The starting design, a helical minibinder of 87 residues, laid its fourth helix across the strands and methionine-rich loops of a DUF3108 domain-containing protein from Chitinophaga. Its third helix made contacts alongside, while its first helix and the loop after it met another patch of the target.

Target sequence: MKNVLIFLIALCSTTSAVAQNCKGYYYLLENAEVEMTILDANGKPGGKTVYHVTAVRNTGGTTESDFTNTFYDKNNKAMSASTGHFKCSSNGVAIDMKVSVPVMPQMKDMKMEGTSNAALLDYPAGMHVGQELQGGTFELQGNMSGMEVGISYTISNRKVVGQESITTTAGTWNCFKITYDLNFQMKMMGKGIPMKINATEWFAPDFGAVKTASMKDGKNMGGTLITALKK

Starting binder: GKKEKEKKRKELKKLMKELFKEFKKNPDEMEEYDVDEIMEKLKPEAVDDLIELAKKLIKILKLGSAALLIEFAGYFYAFAAILAKNT

Backbone model:
Amino acid sequence: MKNVLIFLIALCSTTSAVAQNCKGYYYLLENAEVEMTILDANGKPGGKTVYHVTAVRNTGGTTESDFTNTFYDKNNKAMSASTGHFKCSSNGVAIDMKVSVPVMPQMKDMKMEGTSNAALLDYPAGMHVGQELQGGTFELQGNMSGMEVGISYTISNRKVVGQESITTTAGTWNCFKITYDLNFQMKMMGKGIPMKINATEWFAPDFGAVKTASMKDGKNMGGTLITALKK
Amino acid sequence: GKKEKEKKRKELKKLMKELFKEFKKNPDEMEEYDVDEIMEKLKPEAVDDLIELAKKLIKILKLGSAALLIEFAGYFYAFAAILAKNT
């Protein structure tokens, strides 16, 4: 009788399809902290970001979370923070990386217009090499006494280009290698500042991103690497 | 005092020159900004906010990480909006 009960409890623990499909993702581990070391163009540490999962919710086959992401400089001083949102279902996962505009005393009377469909990065269930993935667009525009200000970014040409194993101080993962184009258009004092980046992300199914790299005009512009995970 | 206010304006001028230099390293194409003209038109109420934002933007630009570009965008917008309001 005890062995049958233990077997049934173990079976119930392993058969929750929605919870097991989502439970591996570090974005969905309540109170988890994920440290991403930031590497410069020479491969040297220049700071870190720390993701902290602040809430997890389950509703109707979907698990969602909220997280904060804090950038620390190389002297371990907190420099900025942002928030994000993560969704998981049987169809795959998606991350919404909102643009956070800091609250400054001089901004309280400003009008801001923003459209965000946008920085939602999908990772479909059952990805394969050669698969094209959906991108997105975000815009935020303003006009201050006839002077246009704004940002927009577009993620495009997003695709799975390979698979490889990635080892860091935090573990080892079999990853899909995903590339995309990141096109920023920034406007200040009526003048545009374009920035085009070729980005690479190493994404481990059932876990999350473990490494990123940025390129501009064929030159390395640094990256990130997962270096610690606390549950 | 007047002396502290002048020091902060000199600090901001230096930070803006450094920030615009970092912009030139990263963007595909960028027009020149006249920092002396900006400082001449800049309302004193904006100086503290712009110093804080410029320091953060410079640090982010020097790292050049794709993960930090979204965070950069928010700080850039705040900087650009405060400049536009106060010049």

All structures were computer models, and effects on binding were predicted from them rather than measured. Each mutant was built on and compared with the template, meaning the best design so far.

The first mutant had phenylalanine in place of Tyr77, a fourth-helix residue nestled among the target's Val101, Met112, Leu140 and Val149. It scored about level with the starting design. The new ring kept the same neighbours, suggesting that the tyrosine hydroxyl added little in this greasy spot.

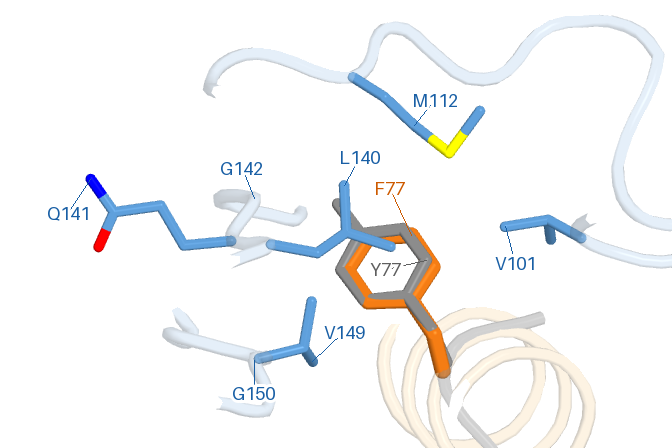
Phenylalanine (orange) in place of Tyr77 (gray), with target residues including Val101, Met112, Leu140 and Val149 in blue. Dashes in these pictures mark polar contacts in a single prediction; the description keeps to bonds found in a majority of the models.

Next came histidine in place of Phe72, which lay against the target's Met186. Predicted affinity rose, and this mutant became the template. The histidine sat instead by the target's Phe71, Ser80 and Ala81, forming a hydrogen bond to Ser80. A ring with polar nitrogens may suit that partly polar patch, although contacts also shifted elsewhere and could have contributed.

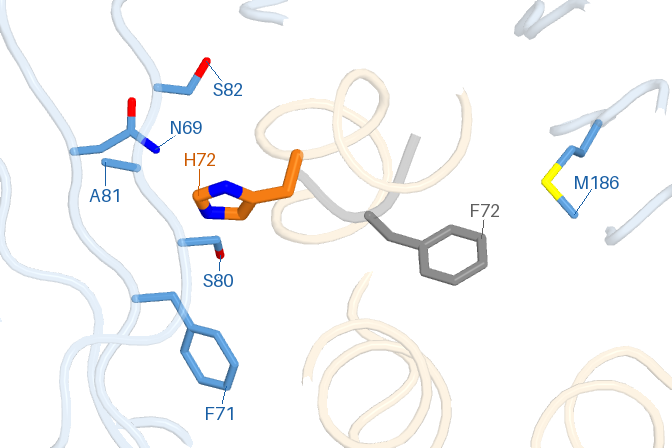
Histidine in place of Phe72, with the target's Phe71, Ser80, Ala81 and Met186.

On the third helix, lysine went in place of Glu45, whose backbone formed a hydrogen bond with the target's Gln106. The ranking hardly moved. That bond survived, as a backbone bond can when the side chain changes. The lysine also leaned on Gln106, perhaps offsetting a bond that the binder's Asn86 lost to the same residue.

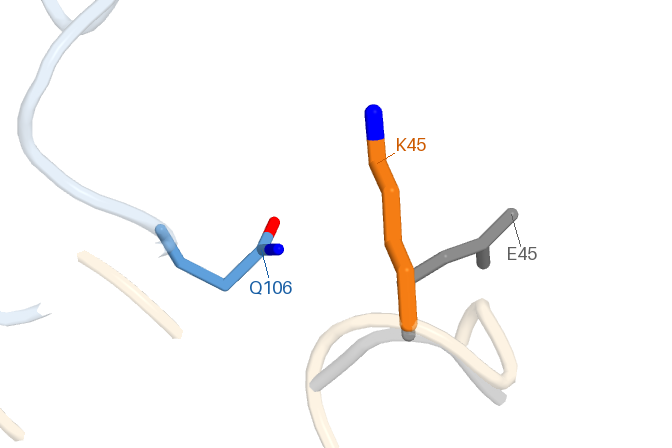
Lysine in place of Glu45, beside the target's Gln106.

Glutamate in place of Leu53 put a charge where the binder touched the target's Met104. This mutant performed much like the template in silico. The glutamate still reached Met104, plausibly through its carbon stem, while contacts elsewhere were both gained and lost.

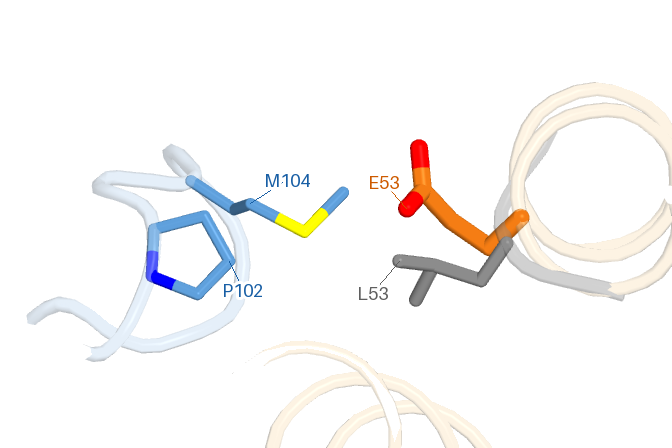
Glutamate in place of Leu53, with the target's Pro102 and Met104.

The first helix received arginine in place of Glu22, which had a backbone hydrogen bond to the target's Lys216. Predicted affinity held steady. The arginine only grazed the target's Met195 and Lys216, so this side chain was probably too peripheral for its charge to matter much.

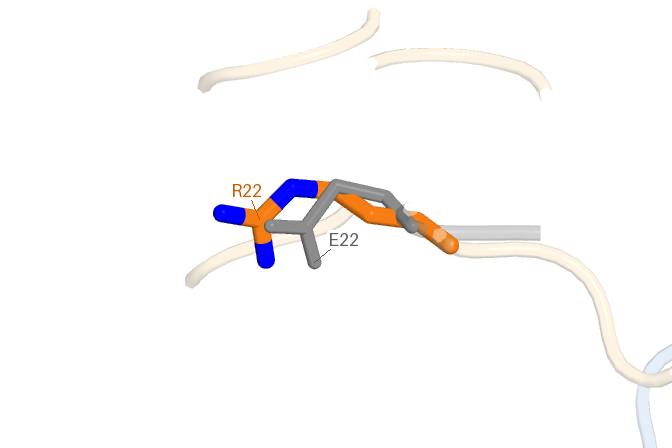
Arginine in place of Glu22, with no target residue near enough to draw.

Another mutant carried methionine in place of Ala73, a small residue facing the target's Val99, Ile151 and Phe184. It ranked alongside the template. The longer chain also reached the target's Phe138 and Tyr153, but the binder's Leu69 lost touch with Phe184, so one hydrophobic contact may simply have been traded for others.

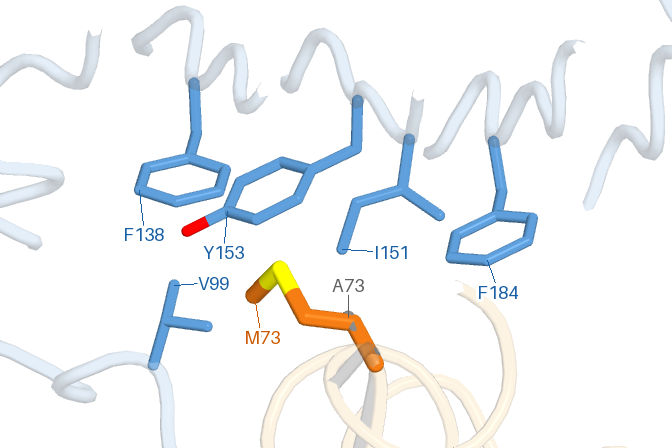
Methionine in place of Ala73, among the target's Val99, Phe138, Ile151, Tyr153 and Phe184.

Asparagine was then tried in place of Ile82, which rested on the target's Met104, Gln106 and Met107. The mutant scored neither clearly above nor below the template. Of those partners only Met107 remained, and the binder's Asn86 lost its bond to Gln106. The contacts did not readily explain why this cost so little.

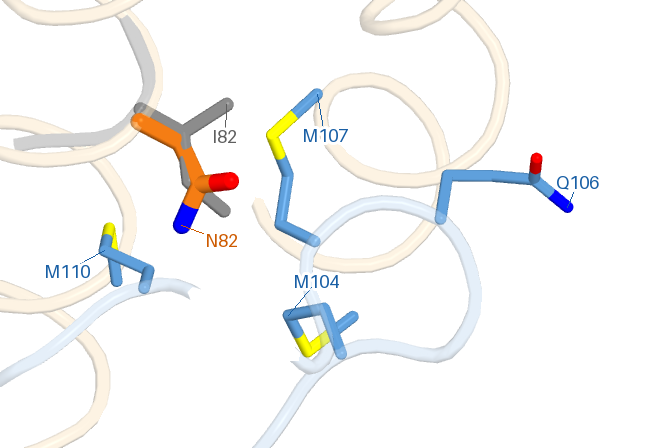
Asparagine in place of Ile82, with the target's Met104, Gln106, Met107 and Met110.

Histidine in place of Leu69 altered a residue surrounded by the target's Leu182, Phe184, Met195 and Ile197. There was little change in predicted affinity. The histidine kept only Ile197, which suggests that the leucine's wider packing was dispensable, despite its hydrophobic setting.

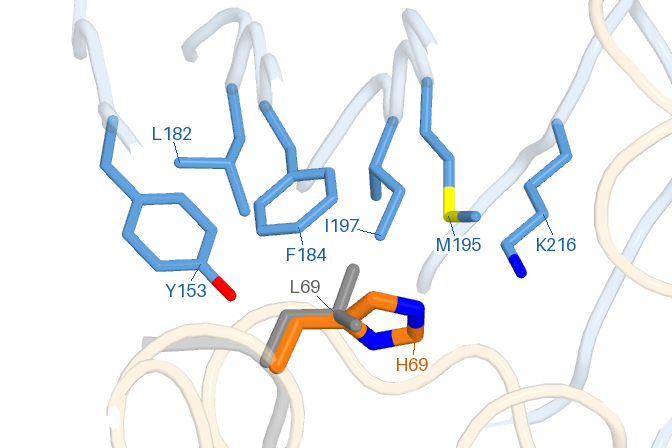
Histidine in place of Leu69, with the target's Leu182, Phe184, Met195 and Ile197.

Alanine in place of Lys62 shortened a third-helix side chain that just brushed the target's Met221. The two versions ranked about equally. Alanine made similarly faint contact, so the lysine's length and charge probably did little for the interface.

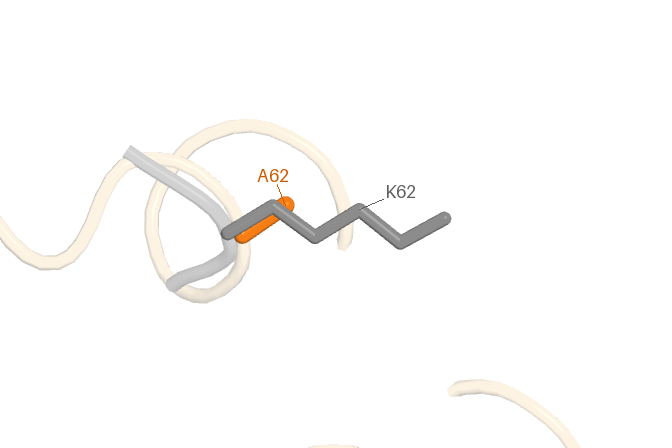
Alanine in place of Lys62, with no target residue close enough to show.

Nearby, threonine went in place of Lys59, which formed a salt bridge with the target's Asp73 and touched its Met79. In silico, the swap was a draw. The bridge disappeared, but threonine kept Met79 and met the target's Phe71, packing that may have made up the difference.

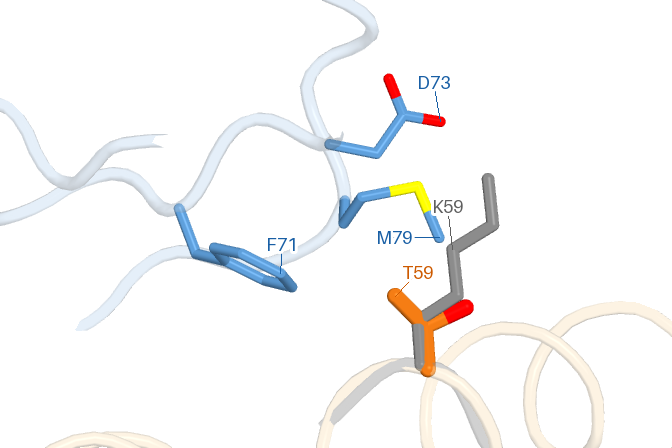
Threonine in place of Lys59, with the target's Phe71, Asp73 and Met79.

Methionine in place of Lys59 offered a longer uncharged substitute for the same salt-bridging residue. It too scored on a par with the template. The methionine lay along the target's Phe71, Asp73 and Met79. Together, the two swaps suggested that the salt bridge was worth about as much as modest packing.

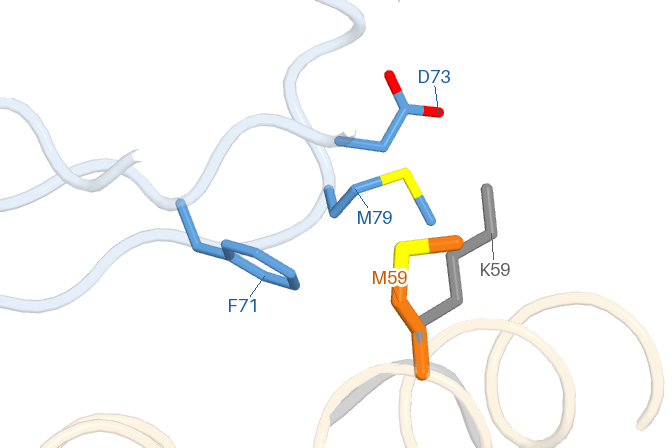
Methionine in place of Lys59, beside the target's Phe71, Asp73 and Met79.

Back on the first helix, methionine stood in place of Phe23, whose ring contacted the target's Met186, Ile193 and Met195. Predicted affinity stayed about where it was. All of those contacts persisted, so a flexible hydrophobic chain apparently served as well as an aromatic ring.

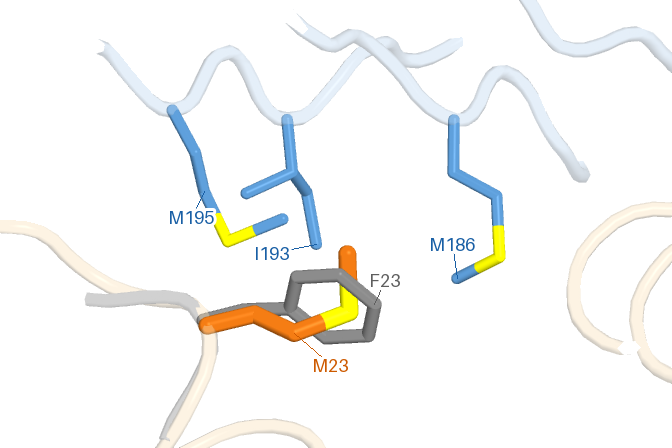
Methionine in place of Phe23, with the target's Met186, Ile193 and Met195.

Proline was put in place of Ala66, which touched the target's Tyr180 and Ile197 and made a backbone hydrogen bond to its Ser214. The mutant ranked roughly even with the template. Proline lost the bond but added packing against the target's Ala199 and Ser214. Its location near the start of the fourth helix, where proline is often tolerated, may have helped.

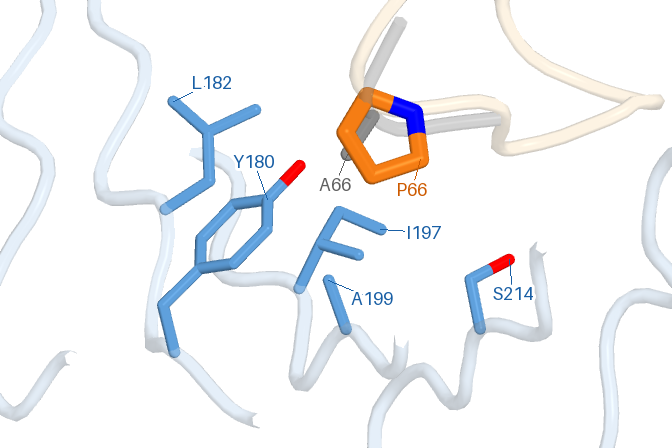
Proline in place of Ala66, with the target's Tyr180, Ile197, Ala199 and Ser214.

In the loop after the first helix, alanine went in place of Pro27, which had no consistent contact with the target. This mutant outperformed the template in silico and replaced it, carrying His72 forward. The alanine itself only skimmed the target's Ile193, Pro194 and Met195. However, the binder's neighbouring Asn26 gained contact with Met195 and a backbone hydrogen bond to the target's Lys216. The binder's Phe23 also reached the target's Met188, while Leu69 on the fourth helix gave up some packing. Removing proline's backbone constraint probably let the loop settle differently against the target.

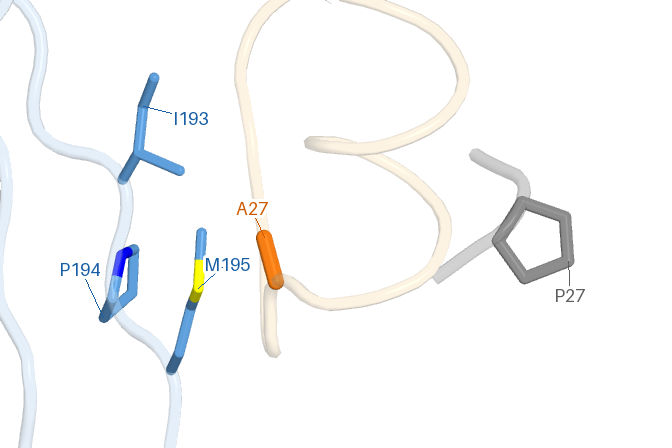
Alanine in place of Pro27, with the old binder overlaid on the new pose beside the target's Ile193, Pro194 and Met195.

Serine in place of Ala80 added a hydroxyl to a fourth-helix residue touching the target's Val149 and Met188. The mutant scored much the same as the new template. Serine kept both contacts and formed a hydrogen bond to the backbone of the target's Lys187, which may have only repaid the cost of taking the hydroxyl out of water.

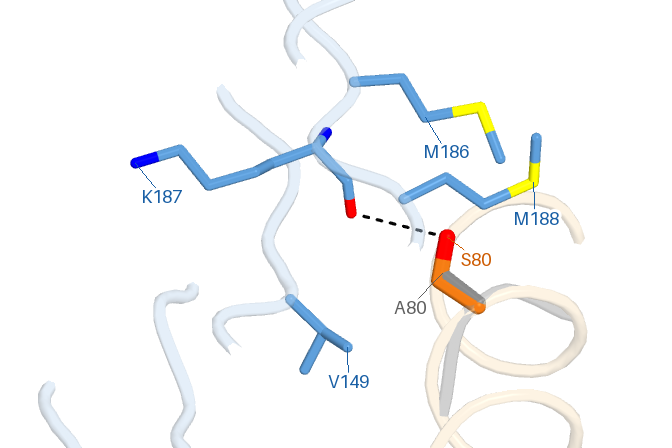
Serine in place of Ala80, with the target's Val149, Met186, Lys187 and Met188.

The best design overall combined histidine in place of Phe72 with alanine in place of Pro27. It ranked far higher than the start, and its interface was predicted with confidence.

Final binder: GKKEKEKKRKELKKLMKELFKEFKKNADEMEEYDVDEIMEKLKPEAVDDLIELAKKLIKILKLGSAALLIEHAGYFYAFAAILAKNT

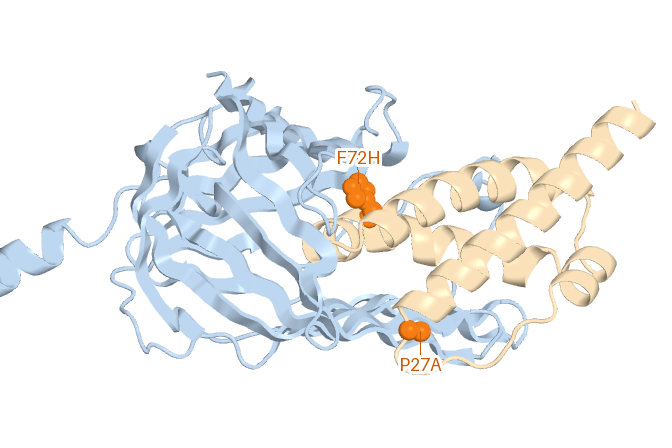
The final complex, with the target in pale blue, the binder in pale orange and the side chains that differ from the start as orange spheres.

Against this target, the predictions favored a largely hydrophobic helix face with polar contacts around it. The binder's Phe76, Tyr77, Phe79 and Leu83, interspersed with alanines, covered a surface rich in methionine, while its Phe23 and Tyr33 met the patch around the target's Met188 and Ile193. The binder's Asp49, Lys85 and Asn86 formed hydrogen bonds with the target's Gln106. Most of these binder positions were never varied, so their importance rests on modelled contacts alone, though position 77 accepted another aromatic ring and position 23 another hydrophobic chain.

The clearest preferences were for histidine at binder position 72, able to hydrogen-bond with the target's Ser80, and for a less constrained residue such as alanine at position 27. Phenylalanine and proline, respectively, were the choices to avoid there. Elsewhere, the predictions gave little reason to chase contacts for their own sake: extra bulk at binder position 73, a salt bridge at 59 and an added hydrogen bond at 80 each ranked about the same as the alternatives.